The target is a solute-binding protein family 3/N-terminal domain-containing protein from Gammaproteobacteria.

Target sequence: MILIAGCLRFITQTDQLAYIRKRGCLRIGTPGDYHSLSYFDGDMFSGYDIDIASYLAEQLGVKVEWVLTERQALVSGLYSGQFDIAMGGIPRSVSGQYDVEQTQGYLTFRHVLMVTADNQPRFGRFEQINRPEVKIGVHVGQIYQTLAEQHFPAATIVPFENYLNMPLAVYAGQIDVMMTETPSAQFYQMTESPLIAIRELAQSGPHQFSYLLPLGQQRLLNMVNLILDDIKLKGIERQLMVKHGLHQPFELNAPDSRSV

Starting nanobody, numbered sequentially along the chain: EVQLLESGGGEVQPGGSLRLSCAASGFTFSEAAMSWYRQAPGKQREWVSVIKTDGGTYYAESVKGRFTISRDNAKNTLYLQMSSLRAEDTAVYYCVRLYSYTVGGIERYESYWGQGTLVTVKP

Predicted structure:
Amino acid sequence: MILIAGCLRFITQTDQLAYIRKRGCLRIGTPGDYHSLSYFDGDMFSGYDIDIASYLAEQLGVKVEWVLTERQALVSGLYSGQFDIAMGGIPRSVSGQYDVEQTQGYLTFRHVLMVTADNQPRFGRFEQINRPEVKIGVHVGQIYQTLAEQHFPAATIVPFENYLNMPLAVYAGQIDVMMTETPSAQFYQMTESPLIAIRELAQSGPHQFSYLLPLGQQRLLNMVNLILDDIKLKGIERQLMVKHGLHQPFELNAPDSRSV
Amino acid sequence: EVQLLESGGGEVQPGGSLRLSCAASGFTFSEAAMSWYRQAPGKQREWVSVIKTDGGTYYAESVKGRFTISRDNAKNTLYLQMSSLRAEDTAVYYCVRLYSYTVGGIERYESYWGQGTLVTVKP
């Protein structure tokens, strides 16, 4: 049996870093649905991840190109070559490493529950939330579904593909509780929204986000991680965190969260 | 098919008033919660107000006491009465309905947006 095809595939496998430099642009797939990280207003992208992407492109000597991409299409878009890096507040995980390359982690986060301020007295204890008539909105994805079901097996879990729609559903009373992440919760507590964070999920240990690359693109991964280390060294990471209101630590809404 | 058509925008002096309307069709209006959002040029879209099916309302802090959201279920129309208008209220105002549907036994939510109506408050 001749393994020439396997050998040729190995030889002809694209060095994505070299291809990016030859093409002259770095293509970023992102959903634009995460305030402070990757937000698309219908015209422009903004957020921490957007500024990181621009910095990466600058360090590589290339332009940046944005590819608006639904969350559930980020991995397939990487595999089909629609973009080079996926961004937008994507949790870093061991299980994810089987499907994509993940950069070093950024931004430590925990899962939190948010409600409207006037509903806070109704949801002060876990048993008040863990009821079949209580609707808990979550980010779409098996990891979020599983986490919510583990904490609230009796409640009704409602997944949202576009994360910007979860707050609207809470405002409208169509869901009661929003399960989100601390950067998102900090944004909504710092803006003119009626949402308050009432509880961190203690069993959800600290997590980080990562950026995703096509599986096997080790040279690109090493370059991106080198640049990410360099921005930490140069204080650029902190400057961008301050710019986007991501300066830690996160705190629950102190008056309401402590009034029990 | 869902359609949301905003109207009533225009130019007004500071301290003035306008009433926005949103004609809705393609869904059971009385069973939907409805919202207003706005977007100033070069800025992110921001939530303004919501009215629930039971008539309960919420407002962004910047408009509280100056704007009143209401609905007429017989006419399938959402309203936003704006008073004491300020220059920072200049924006395109959008009528928004949260749309829900089931895929594989899982309920999903999406927003549906009208085309918007421009409100300009002269400095």

Every structure and outcome here is a computed prediction, and none has been measured in the lab.

## Round 1: Positions 35 and 52

Q: What happens when the binder's serine 35 changes to arginine and lysine 52 to serine?

A: Predicted affinity falls, so the starting sequence remains the working design. Ser35 only grazes the target's Leu168, while Lys52 rests against its Ala172. A long, charged arginine may fit badly beside leucine, and serine may be too short to replace lysine, but the variant has no reliable pose to show either effect.

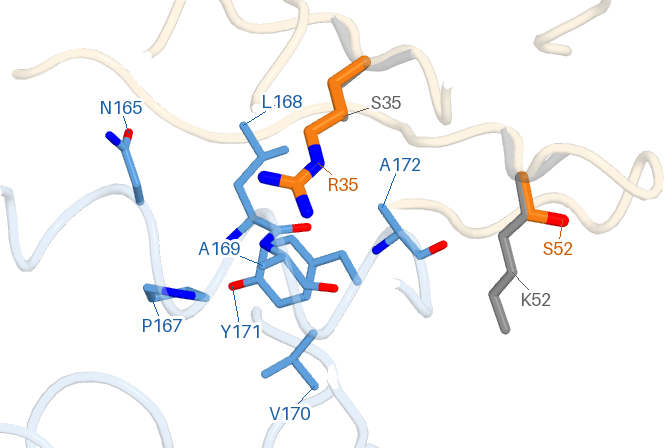
Serine 35 to arginine and lysine 52 to serine, overlaid on the earlier pose, with old side chains gray, new ones orange and target residues, including Leu168 and Ala172, blue. These views use one predicted model apiece and draw its polar contacts as dashes; the text counts only contacts that most of the models share.

## Round 2: Positions 98 and 111

Q: What about leucine 98 to phenylalanine and serine 111 to valine, both in the binder's CDR3 loop?

A: This is a poorer predicted binder. Leu98 nestles among the target's Asn165, Leu168, Ala169 and Gln174, and Ser111 hydrogen-bonds to that same Asn165. The new pose is uncertain, but phenylalanine could crowd the patch, and valine has no hydroxyl to bond with.

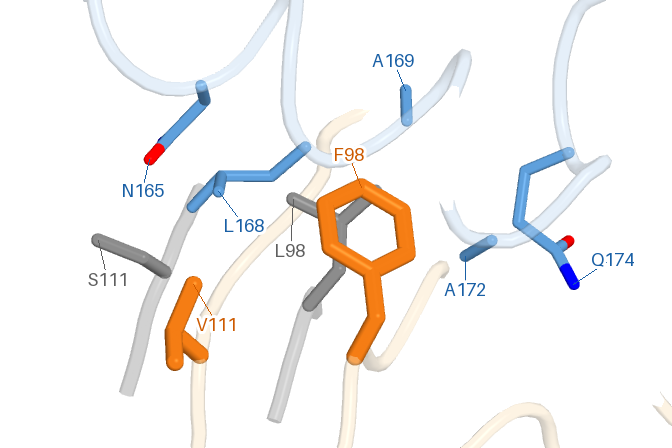
Leucine 98 to phenylalanine and serine 111 to valine, with target Asn165, Leu168 and Ala169.

## Round 3: Position 111

Q: How does the binder fare with only serine 111 to glutamate?

A: It is inferior by the score. No dependable pose emerges, but this lone mutation suggests that a long, acidic side chain is a poor substitute for serine's compact hydrogen bond to the target's Asn165.

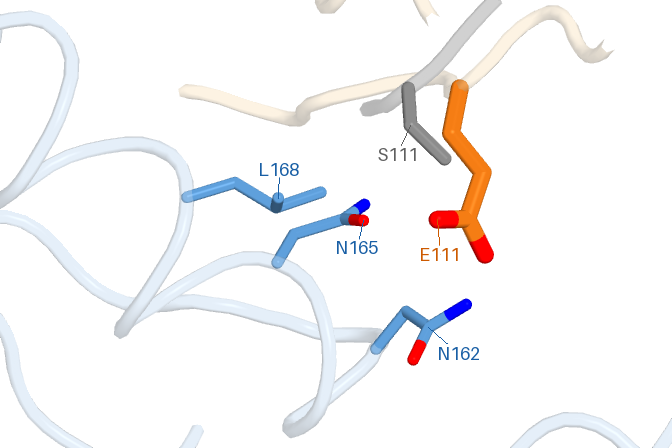
Serine 111 to glutamate, with target Asn162, Asn165 and Leu168.

## Round 4: Positions 58 and 111

Q: What if the binder's tyrosine 58 changes to phenylalanine and serine 111 to asparagine?

A: Predicted affinity falls. Tyr58, in CDR2, lies against the target's Asp118, and phenylalanine lacks the hydroxyl that could suit this acidic neighbor. Asparagine at 111 stays polar but is bulkier than serine. The variant cannot be placed with confidence, and either mutation could be responsible.

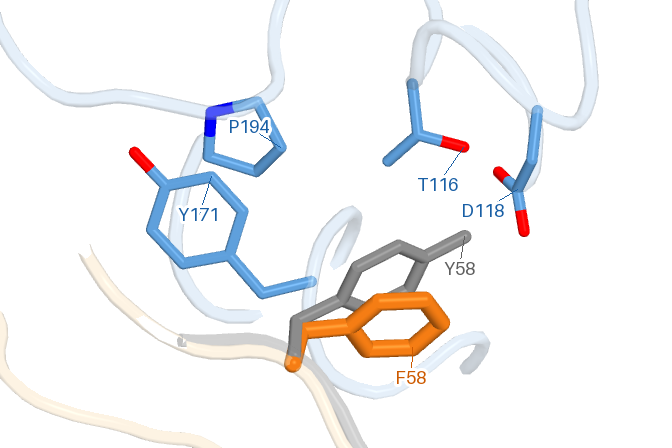
Tyrosine 58 to phenylalanine, overlaid on the earlier pose, with target Thr116, Asp118, Tyr171 and Pro194.

## Round 5: Positions 33 and 50

Q: What comes of changing the binder's alanine 33 to threonine and valine 50 to methionine?

A: The result is a poorer predicted binder, leaving the working design unchanged. Ala33 sits against the target's Ala172, and Val50 against its Tyr171. Both replacements are larger, so crowding is plausible, though there is no trustworthy pose to check.

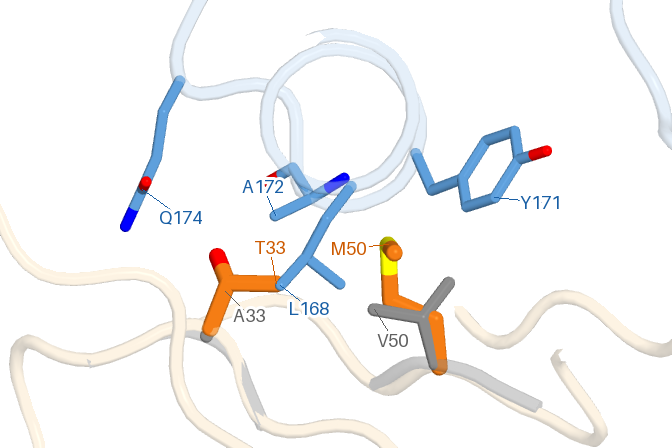
Alanine 33 to threonine and valine 50 to methionine, overlaid on the earlier pose, with target Tyr171 and Ala172.

## Round 6: Positions 53 and 109

Q: How does the binder respond to threonine 53 to isoleucine plus tyrosine 109 to phenylalanine?

A: Predicted affinity rises sharply, and this becomes the working design. Phe109 keeps tyrosine's contacts with the target's Val158, Phe160 and Gln174 and adds Ile175. This largely hydrophobic patch may prefer a ring without a hydroxyl. Ile53 brushes target Gln174, whereas threonine has no lasting contact.

The binder's Glu107 also gains a salt bridge to target Lys135, and its Arg108 settles against target Pro159. The contacts point toward position 109, but neither mutation is tested alone.

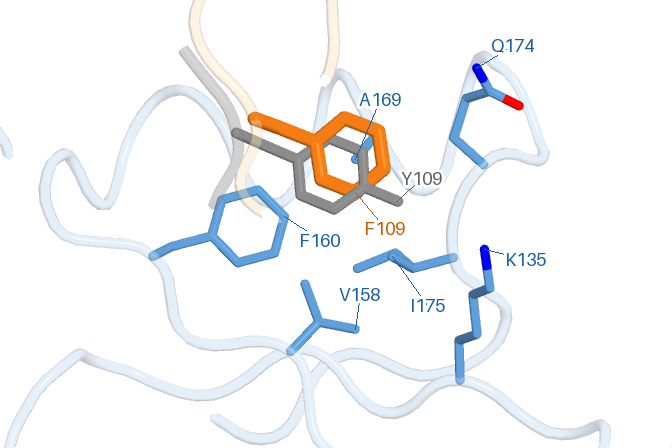
Tyrosine 109 to phenylalanine, with target Val158, Phe160, Gln174 and Ile175.

## Round 7: Positions 98 and 109

Q: What follows from leucine 98 to tyrosine and phenylalanine 109 to methionine in the binder?

A: The variant is far inferior by the score. It adopts a different pose, in which Tyr98 trades the target's Leu168 and Ala169 for a hydrogen bond to its Ser76. Met109 lies against target Thr69, Gly77 and Gln82, with a backbone hydrogen bond to Leu68. Reshaping two hydrophobic anchors at once may undermine the original fit.

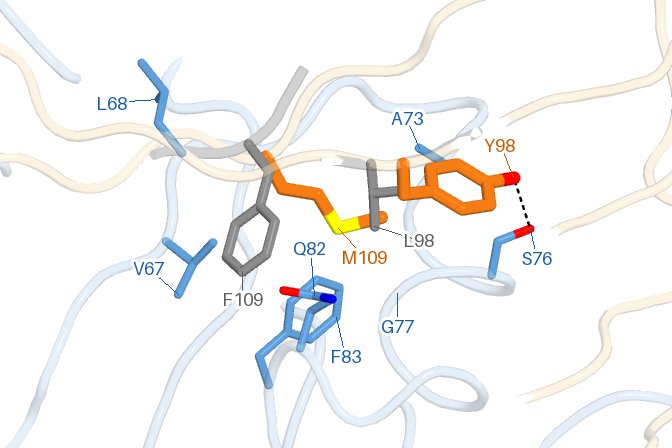
Leucine 98 to tyrosine and phenylalanine 109 to methionine, with the old binder overlaid on the new pose near target Leu68, Ser76 and Gln82.

## Round 8: Positions 58 and 111

Q: What is the effect of changing the binder's tyrosine 58 to alanine and serine 111 to lysine?

A: Predicted affinity falls steeply. In the working design, Tyr58 contacts the target's Thr116 and hydrogen-bonds to its Asp118, while Ser111 bonds to its Asn165. Alanine removes the ring, and lysine puts a long, charged chain where a small one fits. Either may hurt, but the resulting pose is unreliable.

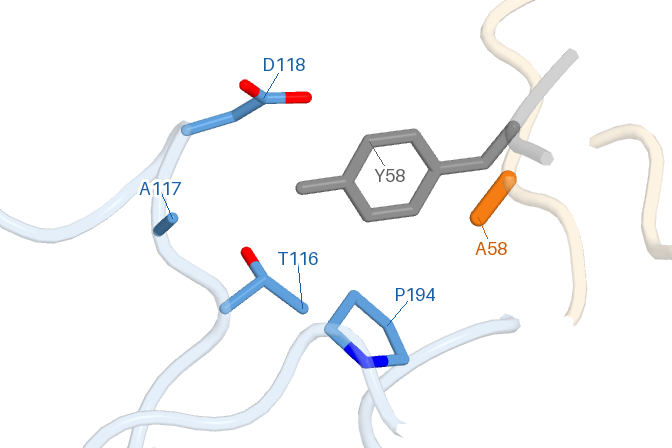
Tyrosine 58 to alanine, with target Thr116, Asp118 and Pro194.

## Round 9: Positions 53 and 109

Q: What about the binder's isoleucine 53 to asparagine and phenylalanine 109 to glutamine?

A: Together they make a poorer predicted binder. The pose changes, and Asn53 loses isoleucine's faint touch on target Gln174. Gln109 ends up by the target's Thr69 and Gln82, hydrogen-bonding to the backbone of its Leu68 and Ala73. Both variants lacking a ring at 109 relocate, which suggests that the ring helps hold the pose, although each carries a second mutation.

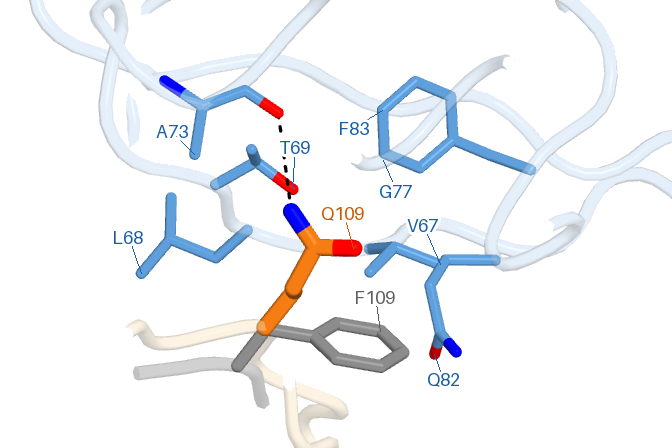
Phenylalanine 109 to glutamine, with the old binder overlaid on the new pose near target Leu68, Thr69, Ala73 and Gln82.

## Round 10: Positions 32 and 34

Q: What do alanine 32 to serine and methionine 34 to serine do in the binder's CDR1?

A: Predicted affinity is about level, and neither mutation is kept. These positions make no steady contact with the target before or after. Elsewhere, gains and losses may cancel: for example, the binder's Phe109 gains a backbone hydrogen bond to target Asn165, while its Arg45 loses one to target Tyr39.

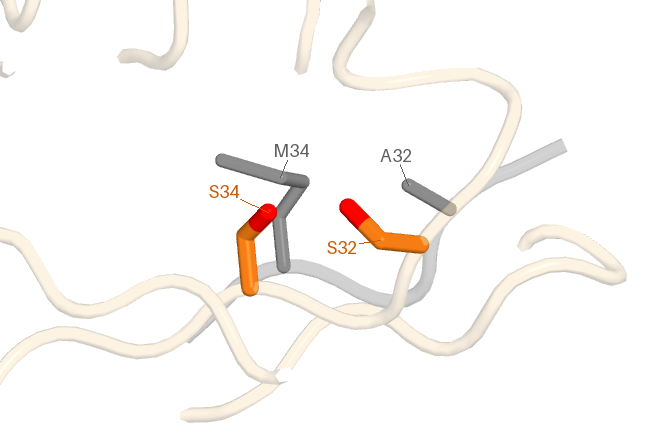
Alanine 32 to serine and methionine 34 to serine, with no target residue near enough to draw.

## Round 11: Positions 58 and 107

Q: How does the binder fare with tyrosine 58 to leucine and glutamate 107 to arginine?

A: It is a much poorer predicted binder. Leu58 still touches the target's Thr116 and Asp118 but loses the hydrogen bond. Reversing the charge at 107 removes the salt bridge to target Lys135, leaving arginine to skim Pro159. The pose shifts, and the binder's Ile106 and Arg108 lose their packing against that proline. Both lost polar links could contribute.

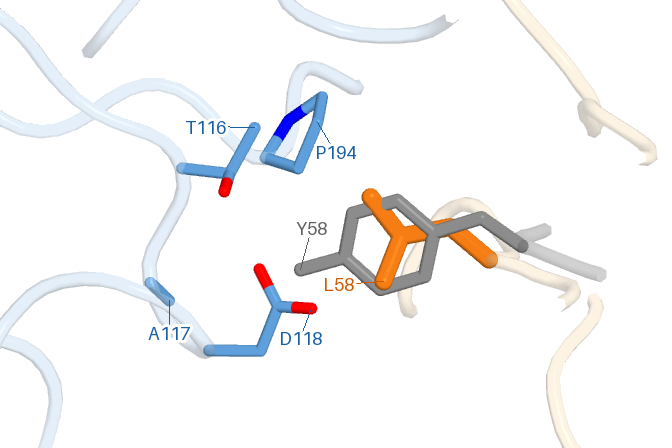
Tyrosine 58 to leucine, with target Thr116, Asp118 and Pro194.

## Round 12: Positions 31 and 33

Q: What happens with the binder's glutamate 31 to asparagine and alanine 33 to serine?

A: The variant is superior by the score, and both mutations join the working design. Ala33 only lightly touches the target's Ala172 at this stage, and Ser33 also reaches its Gln174. Position 31 has no lasting contact either way. A small hydroxyl may suit the nearby glutamine, but such faint contacts do not really explain the gain.

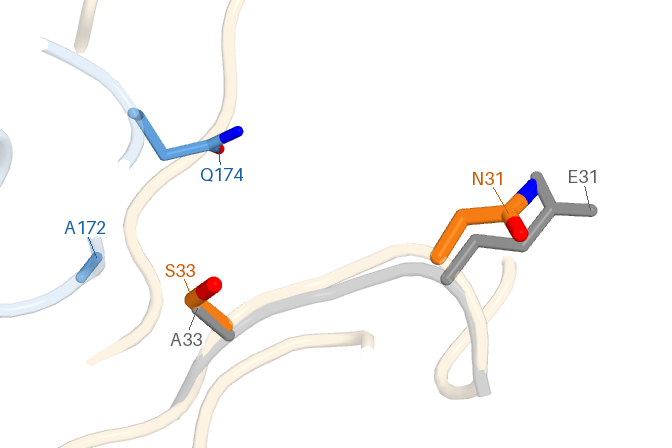
Glutamate 31 to asparagine and alanine 33 to serine, with target Ala172 and Gln174.

## Round 13: Positions 108 and 111

Q: What if the binder's arginine 108 changes to lysine and serine 111 to aspartate?

A: Predicted affinity falls a long way. Lys108 keeps the salt bridge to the target's Glu161, and Asp111 still hydrogen-bonds to its Asn165. However, lysine lacks arginine's packing against target Pro159, and the binder's Phe109 and Tyr58 lose target Ile175 and Thr116, respectively. Lost packing may outweigh new contacts, such as a hydrogen bond from binder Ser100 to target Gln174. An acid at 111 may also be unwelcome, as in round 3.

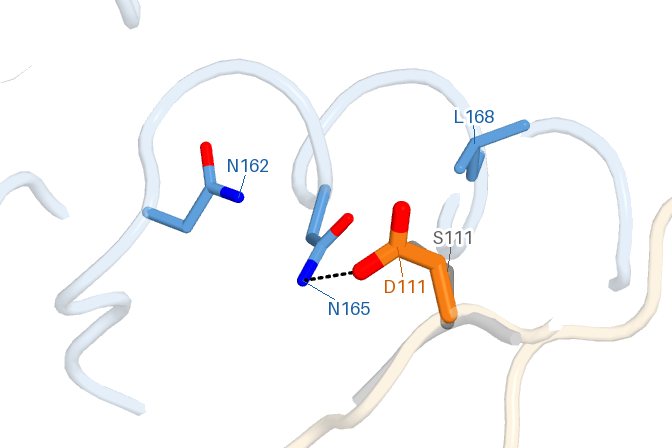
Serine 111 to aspartate, with target Asn162, Asn165 and Leu168.

## Round 14: Position 58

Q: How does the binder respond to tyrosine 58 to arginine alone?

A: It is a better predicted binder and becomes the working design. Tyr58 rests against the target's Thr116, Asp118 and Pro194. Arg58 gives up the proline but keeps Thr116, forms a salt bridge with Asp118 and hydrogen-bonds to the target backbone at Val170 and Tyr171. The gain belongs to this mutation, probably because arginine's long, positive side chain can serve both an acid and backbone carbonyls.

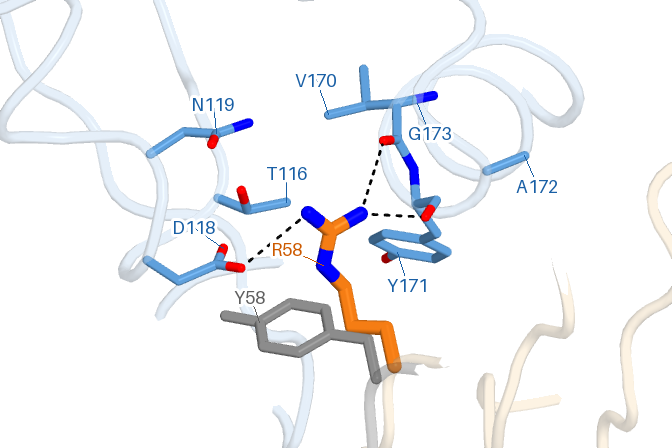
Tyrosine 58 to arginine, with target Thr116, Asp118, Val170 and Tyr171.

## Round 15: Positions 33 and 52

Q: What comes of the binder's serine 33 to aspartate and lysine 52 to arginine?

A: By the score, this variant is far inferior, and it is dropped. Ser33 now hydrogen-bonds to the target's Gln174, but Asp33 merely grazes that residue and Ala172. Arg52 exchanges lysine's packing against target Ala172 for glancing contacts there and at Gly173. The binder's Glu46 also comes close to target Glu192, where like charges may repel.

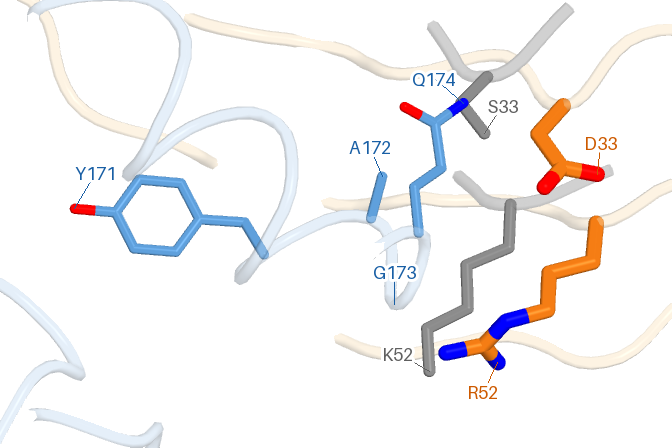
Serine 33 to aspartate and lysine 52 to arginine, with target Ala172, Gly173 and Gln174.

## The final design

The best design comes from round 14 and is a far better predicted binder than the start. It carries glutamate 31 to asparagine, alanine 33 to serine, threonine 53 to isoleucine, tyrosine 58 to arginine and tyrosine 109 to phenylalanine, and its interface is modelled with confidence.

Final sequence: EVQLLESGGGEVQPGGSLRLSCAASGFTFSNASMSWYRQAPGKQREWVSVIKIDGGTRYAESVKGRFTISRDNAKNTLYLQMSSLRAEDTAVYYCVRLYSYTVGGIERFESYWGQGTLVTVKP

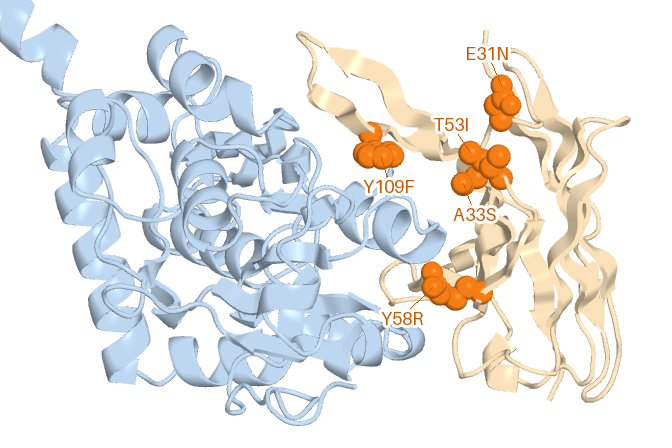
The whole final complex, with the target pale blue, the binder pale orange and side chains that differ from the start as orange spheres.

## What this target wants

The predictions favor a hydrophobic center, with the binder's Phe109 on the target's Val158, Phe160 and Ile175, and its Leu98 on target Leu168 and Ala169. Around this they favor complementary charges: binder Arg58, Glu107 and Arg108 pair with target Asp118, Lys135 and Glu161, respectively. Small serines at binder positions 33 and 111 supply hydrogen bonds to target Gln174 and Asn165.

The binder's Val50 and Lys52 cover the target helix around Ala172. Its framework also takes part, with Tyr37 and Trp47 providing aromatic packing and Gln39, Gln44 and Arg45 making hydrogen bonds, though no round tests these framework positions.

The predictions disfavor variants that remove the ring at binder position 109, put a ring at 98, reverse the charge at 107 or place an acid at 33. Every variant replacing the binder's Ser111 or Lys52 also fares worse. Most of this evidence comes from paired mutations, so the firmest predicted preferences are for arginine over tyrosine at 58 and serine over glutamate at 111.